# Reshaping a minibinder against a fungal Mrr-domain protein

The starting design is an 83-residue minibinder that lays its first helix along a helix of the target, a restriction endonuclease type IV Mrr domain-containing protein from leotiomyceta. Every structure and outcome here is computed, not measured.

Target sequence: MPAPRATTVAPLRDQLEEIMTTEDMTNAVWNRILHDIFLPPRYLISPEYRFETRTQEGRRADLVVVDLDSVEDNQQVVVAYEGKERGGGGVALAAALKQATDCLKGRGVSGIAIAALGPEFKITNQGMQDAGSFKGDSNGRKWIGPNLDKIVDYLARTADRGGMPVQ

Starting binder: QVFDSDEDDDEVDIYLKIMIFLEEEGAEEGDVEEVEFINKKTKKPLKIKVKGKGPEGITLINPENDEEKSLEEAIQEYLKENQ

This is the structural model for those sequences.
């Protein structure tokens, strides 16, 4: 059954840059988008998801999408998301993206990482940059408002494929 | 260590590759590693010294004068010089 190609935050499109100033509101918007697209019974969305790496224990991702239909792992993480408040620089966005990427590393080669810095975002395939054809501003930075329809389409196609990234 | 950059890499992509490299090398707090990126389009290198991660994060050392600077500043200088 195809995933929805719509999000209930769409009416707020022109207001997202003002809404997404704090980490909590940034995460609220992404939480709604993920819930609109990755539906039960196949998918669950887990806030404050705990994971470990080879070098660190007790790390958390702000939101993850878990695929319950995975044959090899009934709790396969297929999307990992980390959000930050607006106003950080490129290092802050990269740090968020690495946190999400690390969450995916233990689950194989599939899945996507999402990082948000308020209304700015980046989506990659486990450290790869190519995650859809998102429109950048004059400096190459990508903003959620102008890209909302593309984000929804990309996530819905990801959900249709069981978390496999779309090239 | 030498990394090939993609022509579509932005500043965040470069930061991410450096962070992953330092983790894979097992860099400890205060360790200094030299990293070289080669832009596939221009064939020009980005050479930086990176001080390993600690409680305050990752810092960069200017290879010409050993002055510490933010990773953002170093990458922006490279991109400006090697368009």

Binder V12, Y15, L16 and M19 cover the target's G90, V91, L93, A94, A95, L97 and K98. At one end, binder D10 and D13 form salt bridges with target K122. At the other, binder E23 pairs with target K98 but lies near the like-charged D102.

All replacements are in the binder. Each mutant is compared with the parent sequence, the best design up to that point.

## Y15L, L16F and I20V

Are Y15L, L16F and I20V likely to make the binder stickier?

Result: Yes, likely stickier, and this mutant becomes the parent sequence. All three lie in the first helix. L15 keeps target G90 and V91 but gives up A94, F16 adds target T101 to L97 and K98, and V20 settles against target K98, which isoleucine only grazed. The hydrophobic face may fit better, though no single replacement can take the credit.

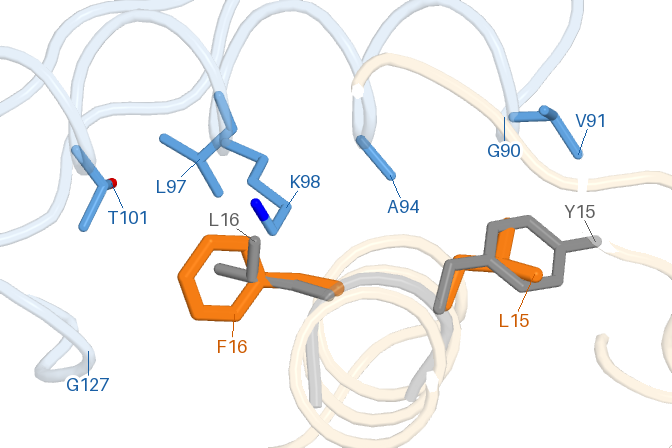
L16F and Y15L near target G90, V91, L97, K98 and T101, with old side chains gray, new ones orange and target residues blue. Here and below, any dashes link polar atoms that lie close in one sampled model; the discussion ignores those that don't recur across predictions.

## D10E, L15F and E23S

Could you tell me whether D10E, L15F and E23S improve predicted affinity?

Result: No, predicted affinity drops sharply, and no reliable binding arrangement emerges. Serine cannot keep E23's salt bridge to target K98, and phenylalanine may crowd target G90 and V91. D10E retains the loop's charge beside target K122 and K142.

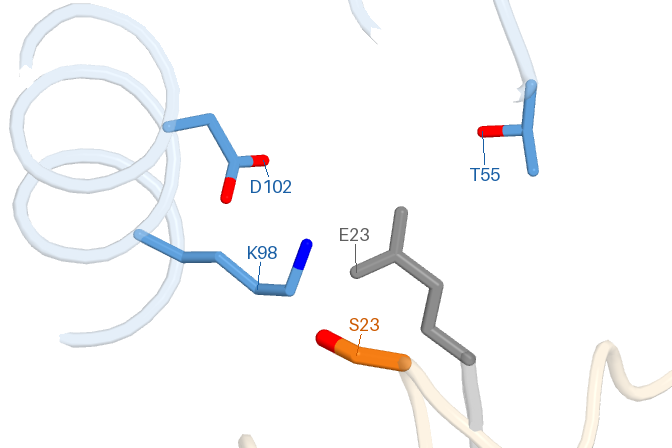
E23S, overlaid on the parent's pose, near target K98 and D102.

## E23K, P55L and Q76Y

If we swap in E23K, P55L and Q76Y, does the modelled hold change?

Result: Yes, the modelled hold weakens, and the binder's placement becomes uncertain. Neither P55 in a loop nor Q76 in the second helix has a steady target contact in the parent. Lysine at 23 might suit target D102, but it plausibly repels the former partner, target K98.

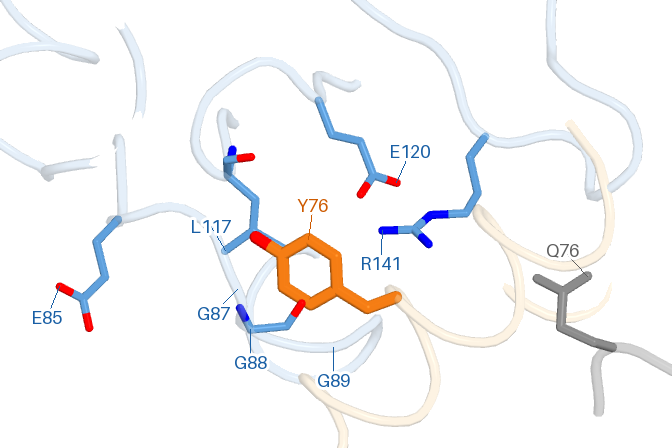
Q76Y, overlaid on the parent's pose, near target E85, G89, E120 and R141.

## D8L, P55W and E72D

Are D8L, P55W and E72D likely to make the binder stickier?

Result: No, likely far less sticky, with no dependable placement. In the parent, loop residue D8 brushes target Q129, and E72 in the second helix brushes target G89, G90 and V91. Shortening E72 or putting a bulky ring in place of P55 could matter, but these faint contacts explain little.

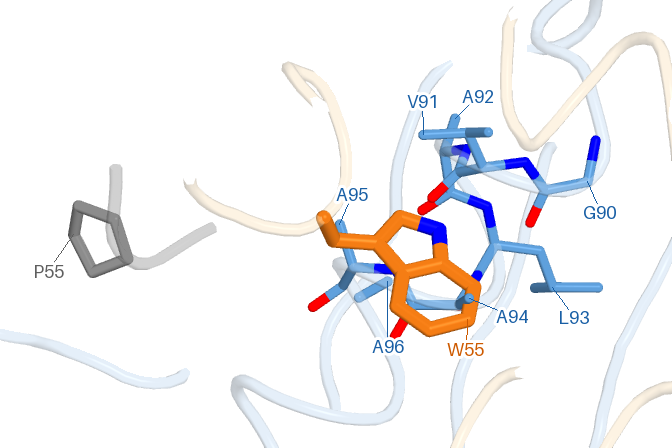
P55W, overlaid on the parent's pose, near target G90 through A96.

## Q1P and I48L

Do Q1P and I48L improve predicted affinity?

Result: Yes, predicted affinity improves, and both are carried forward. Neither strand position makes steady target contact before or after, and binder D13 now approaches the like-charged target D130. The contacts do not explain the gain.

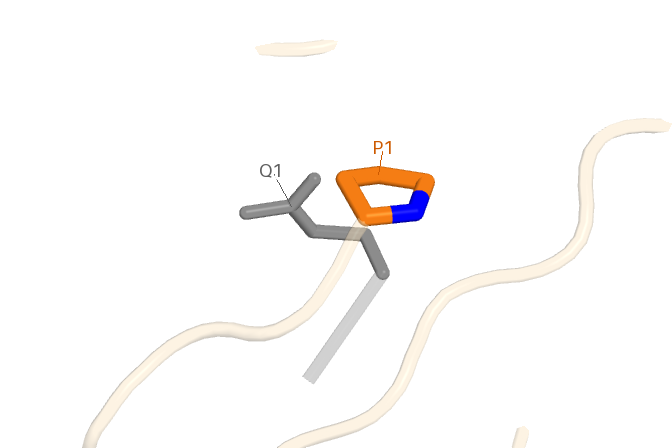
Q1P, with no target residue close enough to draw.

## D10H, V20Y and E72Q

With D10H, V20Y and E72Q, does the modelled hold change?

Result: Yes, it loses hold in the model. Y20 reaches beyond target K98 to T101, D102 and M128, hydrogen bonding to D102. However, H10 trades salt bridges with target K122 and K142 for contact with G140, and Q72 loses glutamate's hydrogen bond to the target G90 backbone. These polar losses may outweigh the added surface.

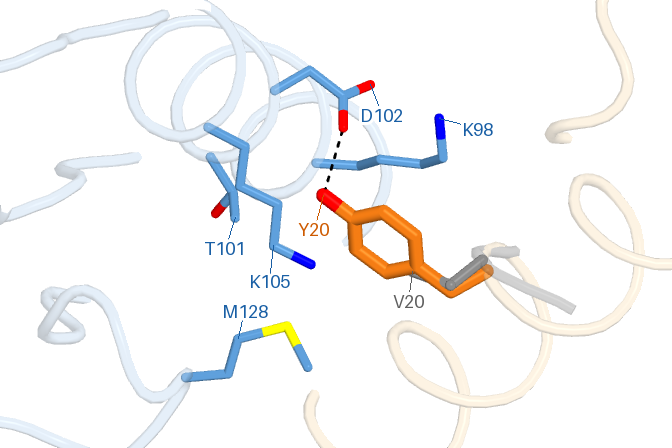
V20Y near target K98, T101, D102 and M128.

## S5F and F16M

Are S5F and F16M likely to make the binder stickier?

Result: No, likely less sticky. Strand position 5 stays out of contact. M16 keeps target L97, K98 and T101 but loses G127, and binder E72's backbone hydrogen bond to target G90 disappears. A flexible chain may fill this site less well than a ring.

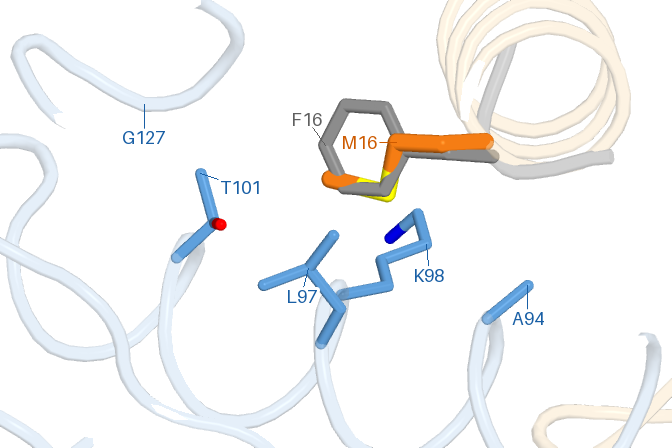
F16M near target L97, K98, T101 and G127.

## F16L, M19R and E56D

Would F16L, M19R and E56D raise predicted affinity?

Result: No, predicted affinity falls steeply, and the complex cannot be modelled with confidence. Arginine brings charge where M19 covers target V91, A94, A95 and K98, probably a poor match for a largely nonpolar patch beside a lysine. L16 also gives up the ring, and D56 shortens a loop residue that skims target V91 and A95.

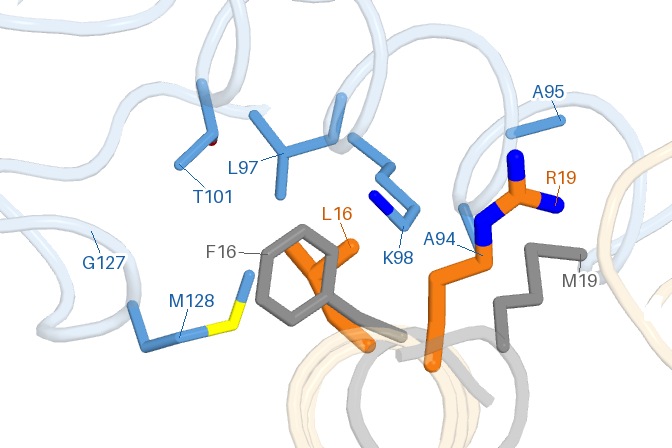
F16L and M19R near target A94, A95, L97, K98 and T101.

## M19F and N62D

If we swap in M19F and N62D, does the modelled hold change?

Result: Yes, it is predicted to hold on better, and both join the parent sequence. F19 covers the same target V91, A94, A95 and K98 as methionine, and binder L60 now meets V91. Strand position 62 stays out of contact. A flat ring may sit well over the small alanines, although M19F is not tested alone.

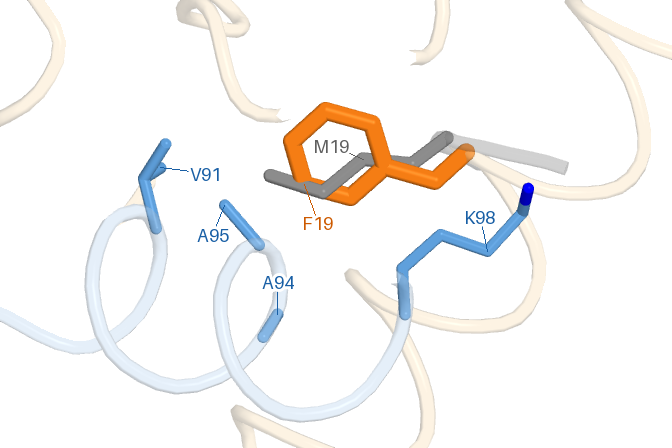
M19F near target V91, A94, A95 and K98.

## D9V and N65D

Are D9V and N65D likely to make the binder stickier?

Result: No, likely much less sticky. Neither loop position steadily touches the target in either form, yet binder L60 and E68 lose target V91, and binder E72 no longer rests against target G89. An indirect shift in the binder's shape is one possibility.

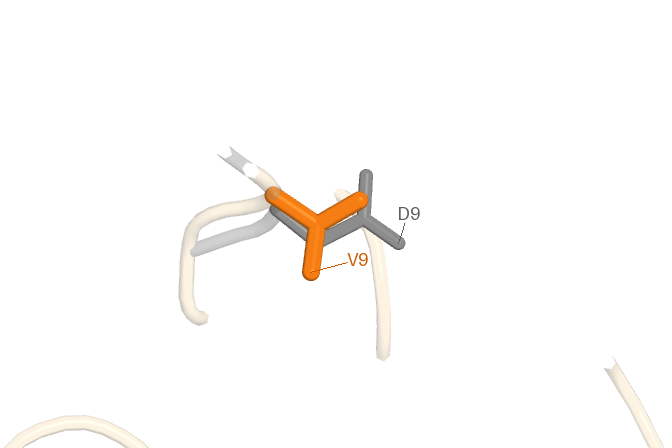
D9V, with no target residue near enough to show.

## D10E, E34D and L71I

Could you tell me whether D10E, E34D and L71I improve predicted affinity?

Result: Yes, predicted affinity improves, and all three are kept. In this parent D10 pairs with target K122, while the longer E10 also reaches K142. I71 in the second helix grazes target V91, and strand position 34 stays clear. Binder E56 gains a salt bridge to target K84 and contact with A95, as some packing on V91 and K98 is lost. Better charge pairing may explain the gain, suggesting that D10E's earlier companions caused that mutant's setback.

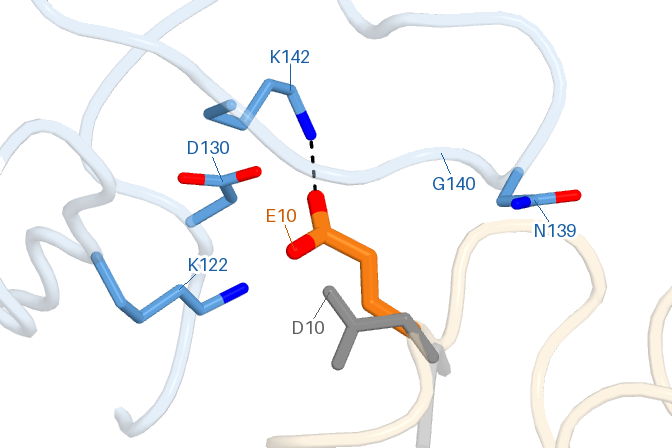
D10E near target K122, D130 and K142.

## V12Y, E56Q and E72L

With V12Y, E56Q and E72L, does the modelled hold change?

Result: Yes, the predicted hold is far weaker, with no trustworthy arrangement. Tyrosine may be too large where V12 nestles against target L93, A94 and K122. Q56 lacks the charge that pairs with target K84, and L72's side chain cannot hydrogen bond to the target V91 backbone.

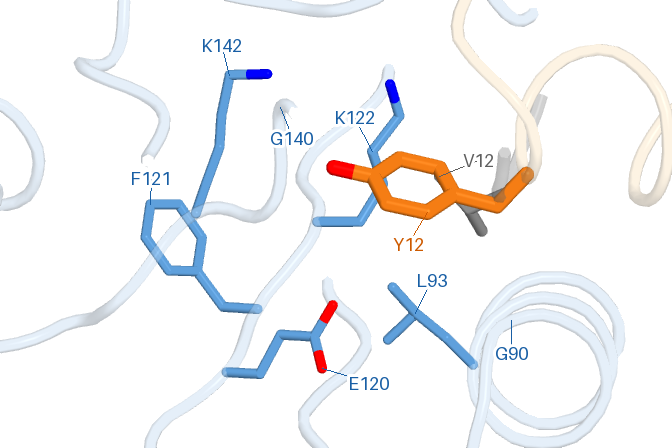
V12Y near target G90, L93, F121 and K122.

## G52K, Q76R and N82Q

Are G52K, Q76R and N82Q likely to make the binder stickier?

Result: Yes, likely stickier, and this mutant becomes the parent sequence. R76 lies against target N139, which glutamine only brushed, so its longer reach may help. Position 52 in a strand and position 82 in the second helix make no steady contact, though indirect effects remain possible.

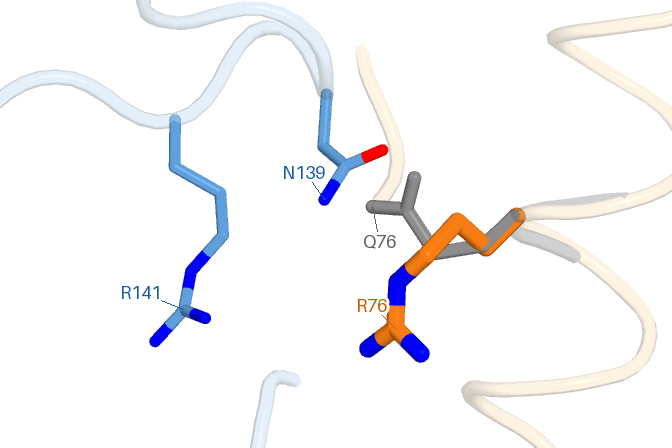
Q76R near target N139 and R141.

## L15F, F16V and I58Y

Do L15F, F16V and I58Y improve predicted affinity?

Result: No, predicted affinity drops greatly, and the binder finds no convincing placement. Valine probably cannot span target L97, K98 and T101 as F16 does. Meanwhile, rings at 15 and strand position 58 may crowd target V91.

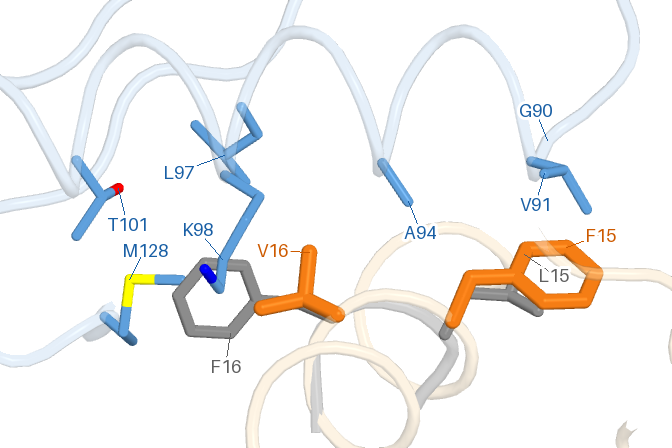
F16V and L15F near target G90, V91, L97, K98 and T101.

## E11W, F16E and K80E

If we swap in E11W, F16E and K80E, does the modelled hold change?

Result: Yes, it loses much of its predicted hold, leaving its position unresolved. E16 puts charge against target L97, probably a costly exchange for a hydrophobic ring. W11 adds bulk where glutamate skims target G90, and K80E removes the second-helix lysine that hydrogen bonds to target N139.

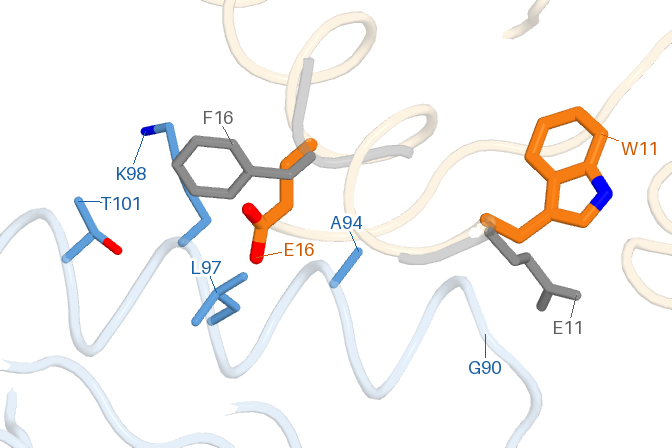
F16E and E11W, overlaid on the parent's pose, near target G90, L97, K98 and T101.

## L15Y, I58K and E72K

Are L15Y, I58K and E72K likely to make the binder stickier?

Result: No, likely far less sticky, with no reliable docking. E72 accepts backbone hydrogen bonds from target G90 and V91 at the start of their helix, a setting that generally favors negative charge. Lysine cannot do this. Y15 and K58 also bring bulk and charge near target V91.

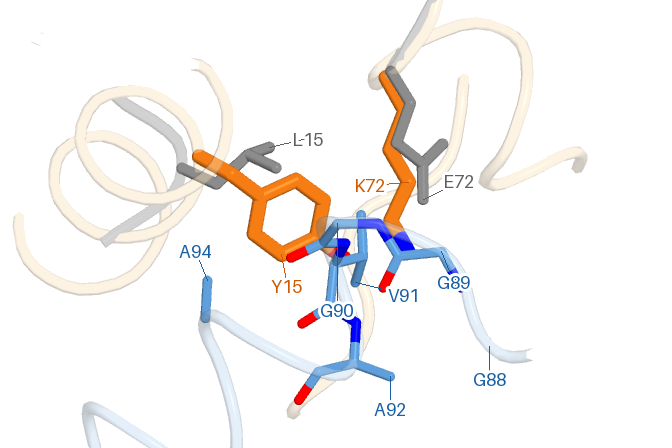
E72K and L15Y, overlaid on the parent's pose, near target G89, G90 and V91.

## E72M and K80H

Would E72M and K80H raise predicted affinity?

Result: No, predicted affinity falls sharply. M72 touches only target G90, losing G89, V91 and the backbone hydrogen bonds. The shorter H80 no longer reaches target N139. The second helix appears to depend on these polar anchors, though their shares cannot be separated.

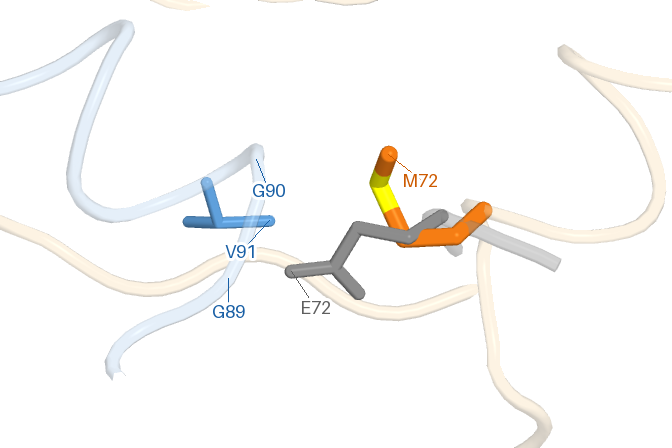
E72M near target G89, G90 and V91.

## L15M and E56D

With L15M and E56D, does the modelled hold change?

Result: Yes, the modelled hold is much weaker. M15 keeps target V91 but trades G90 for A94, while D56 retains the target K84 salt bridge and A95 contact. Such modest differences do not readily explain so large a drop.

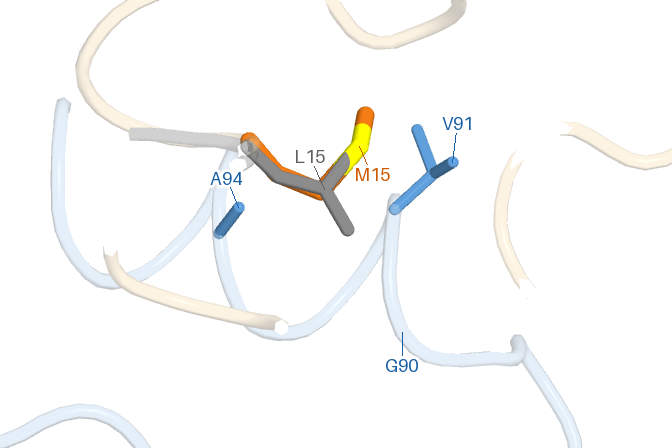
L15M near target G90, V91 and A94.

## What this target wants from a binder

The best design is the mutant that adds G52K, Q76R and N82Q. It also carries Q1P, D10E, Y15L, L16F, M19F, I20V, E34D, I48L, N62D and L71I. Its predicted binding is far better than the starting design's, and its interface is modelled with confidence.

Final binder: PVFDSDEDDEEVDILFKIFVFLEEEGAEEGDVEDVEFINKKTKKPLKLKVKKKGPEGITLIDPENDEEKSIEEAIREYLKEQQ

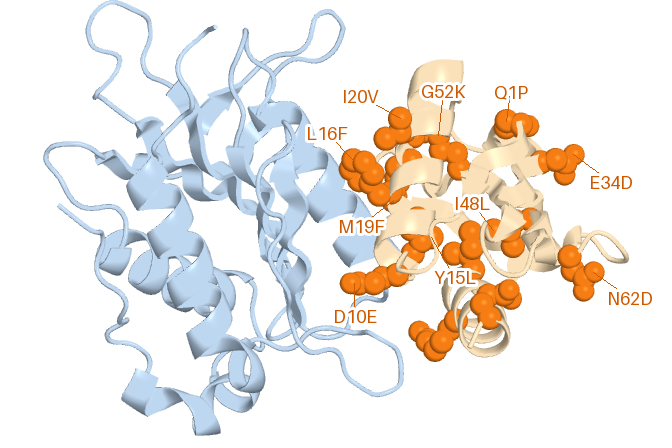
The final complex, with the target pale blue, the binder pale orange and side chains that differ from the start as orange spheres.

The predictions favor a hydrophobic first helix covering the target from G90 to T101, with compact V12 and V20, leucine at 15, and phenylalanines at 16 and 19. Around it, they favor acids facing target lysines: binder E10 toward K122 and K142, D13 toward K122, E23 toward K98, and E56 toward K84. On the second helix, they favor E72 against the target G90 and V91 backbone, with the long R76 and K80 reaching target N139.

The predictions disfavor rings at binder positions 12 and 15, charge at 16 or 19, and loss of the flanking acids. Every mutant that replaces E72 fares worse. Because replacements always come in groups, these preferences are inferences from combinations.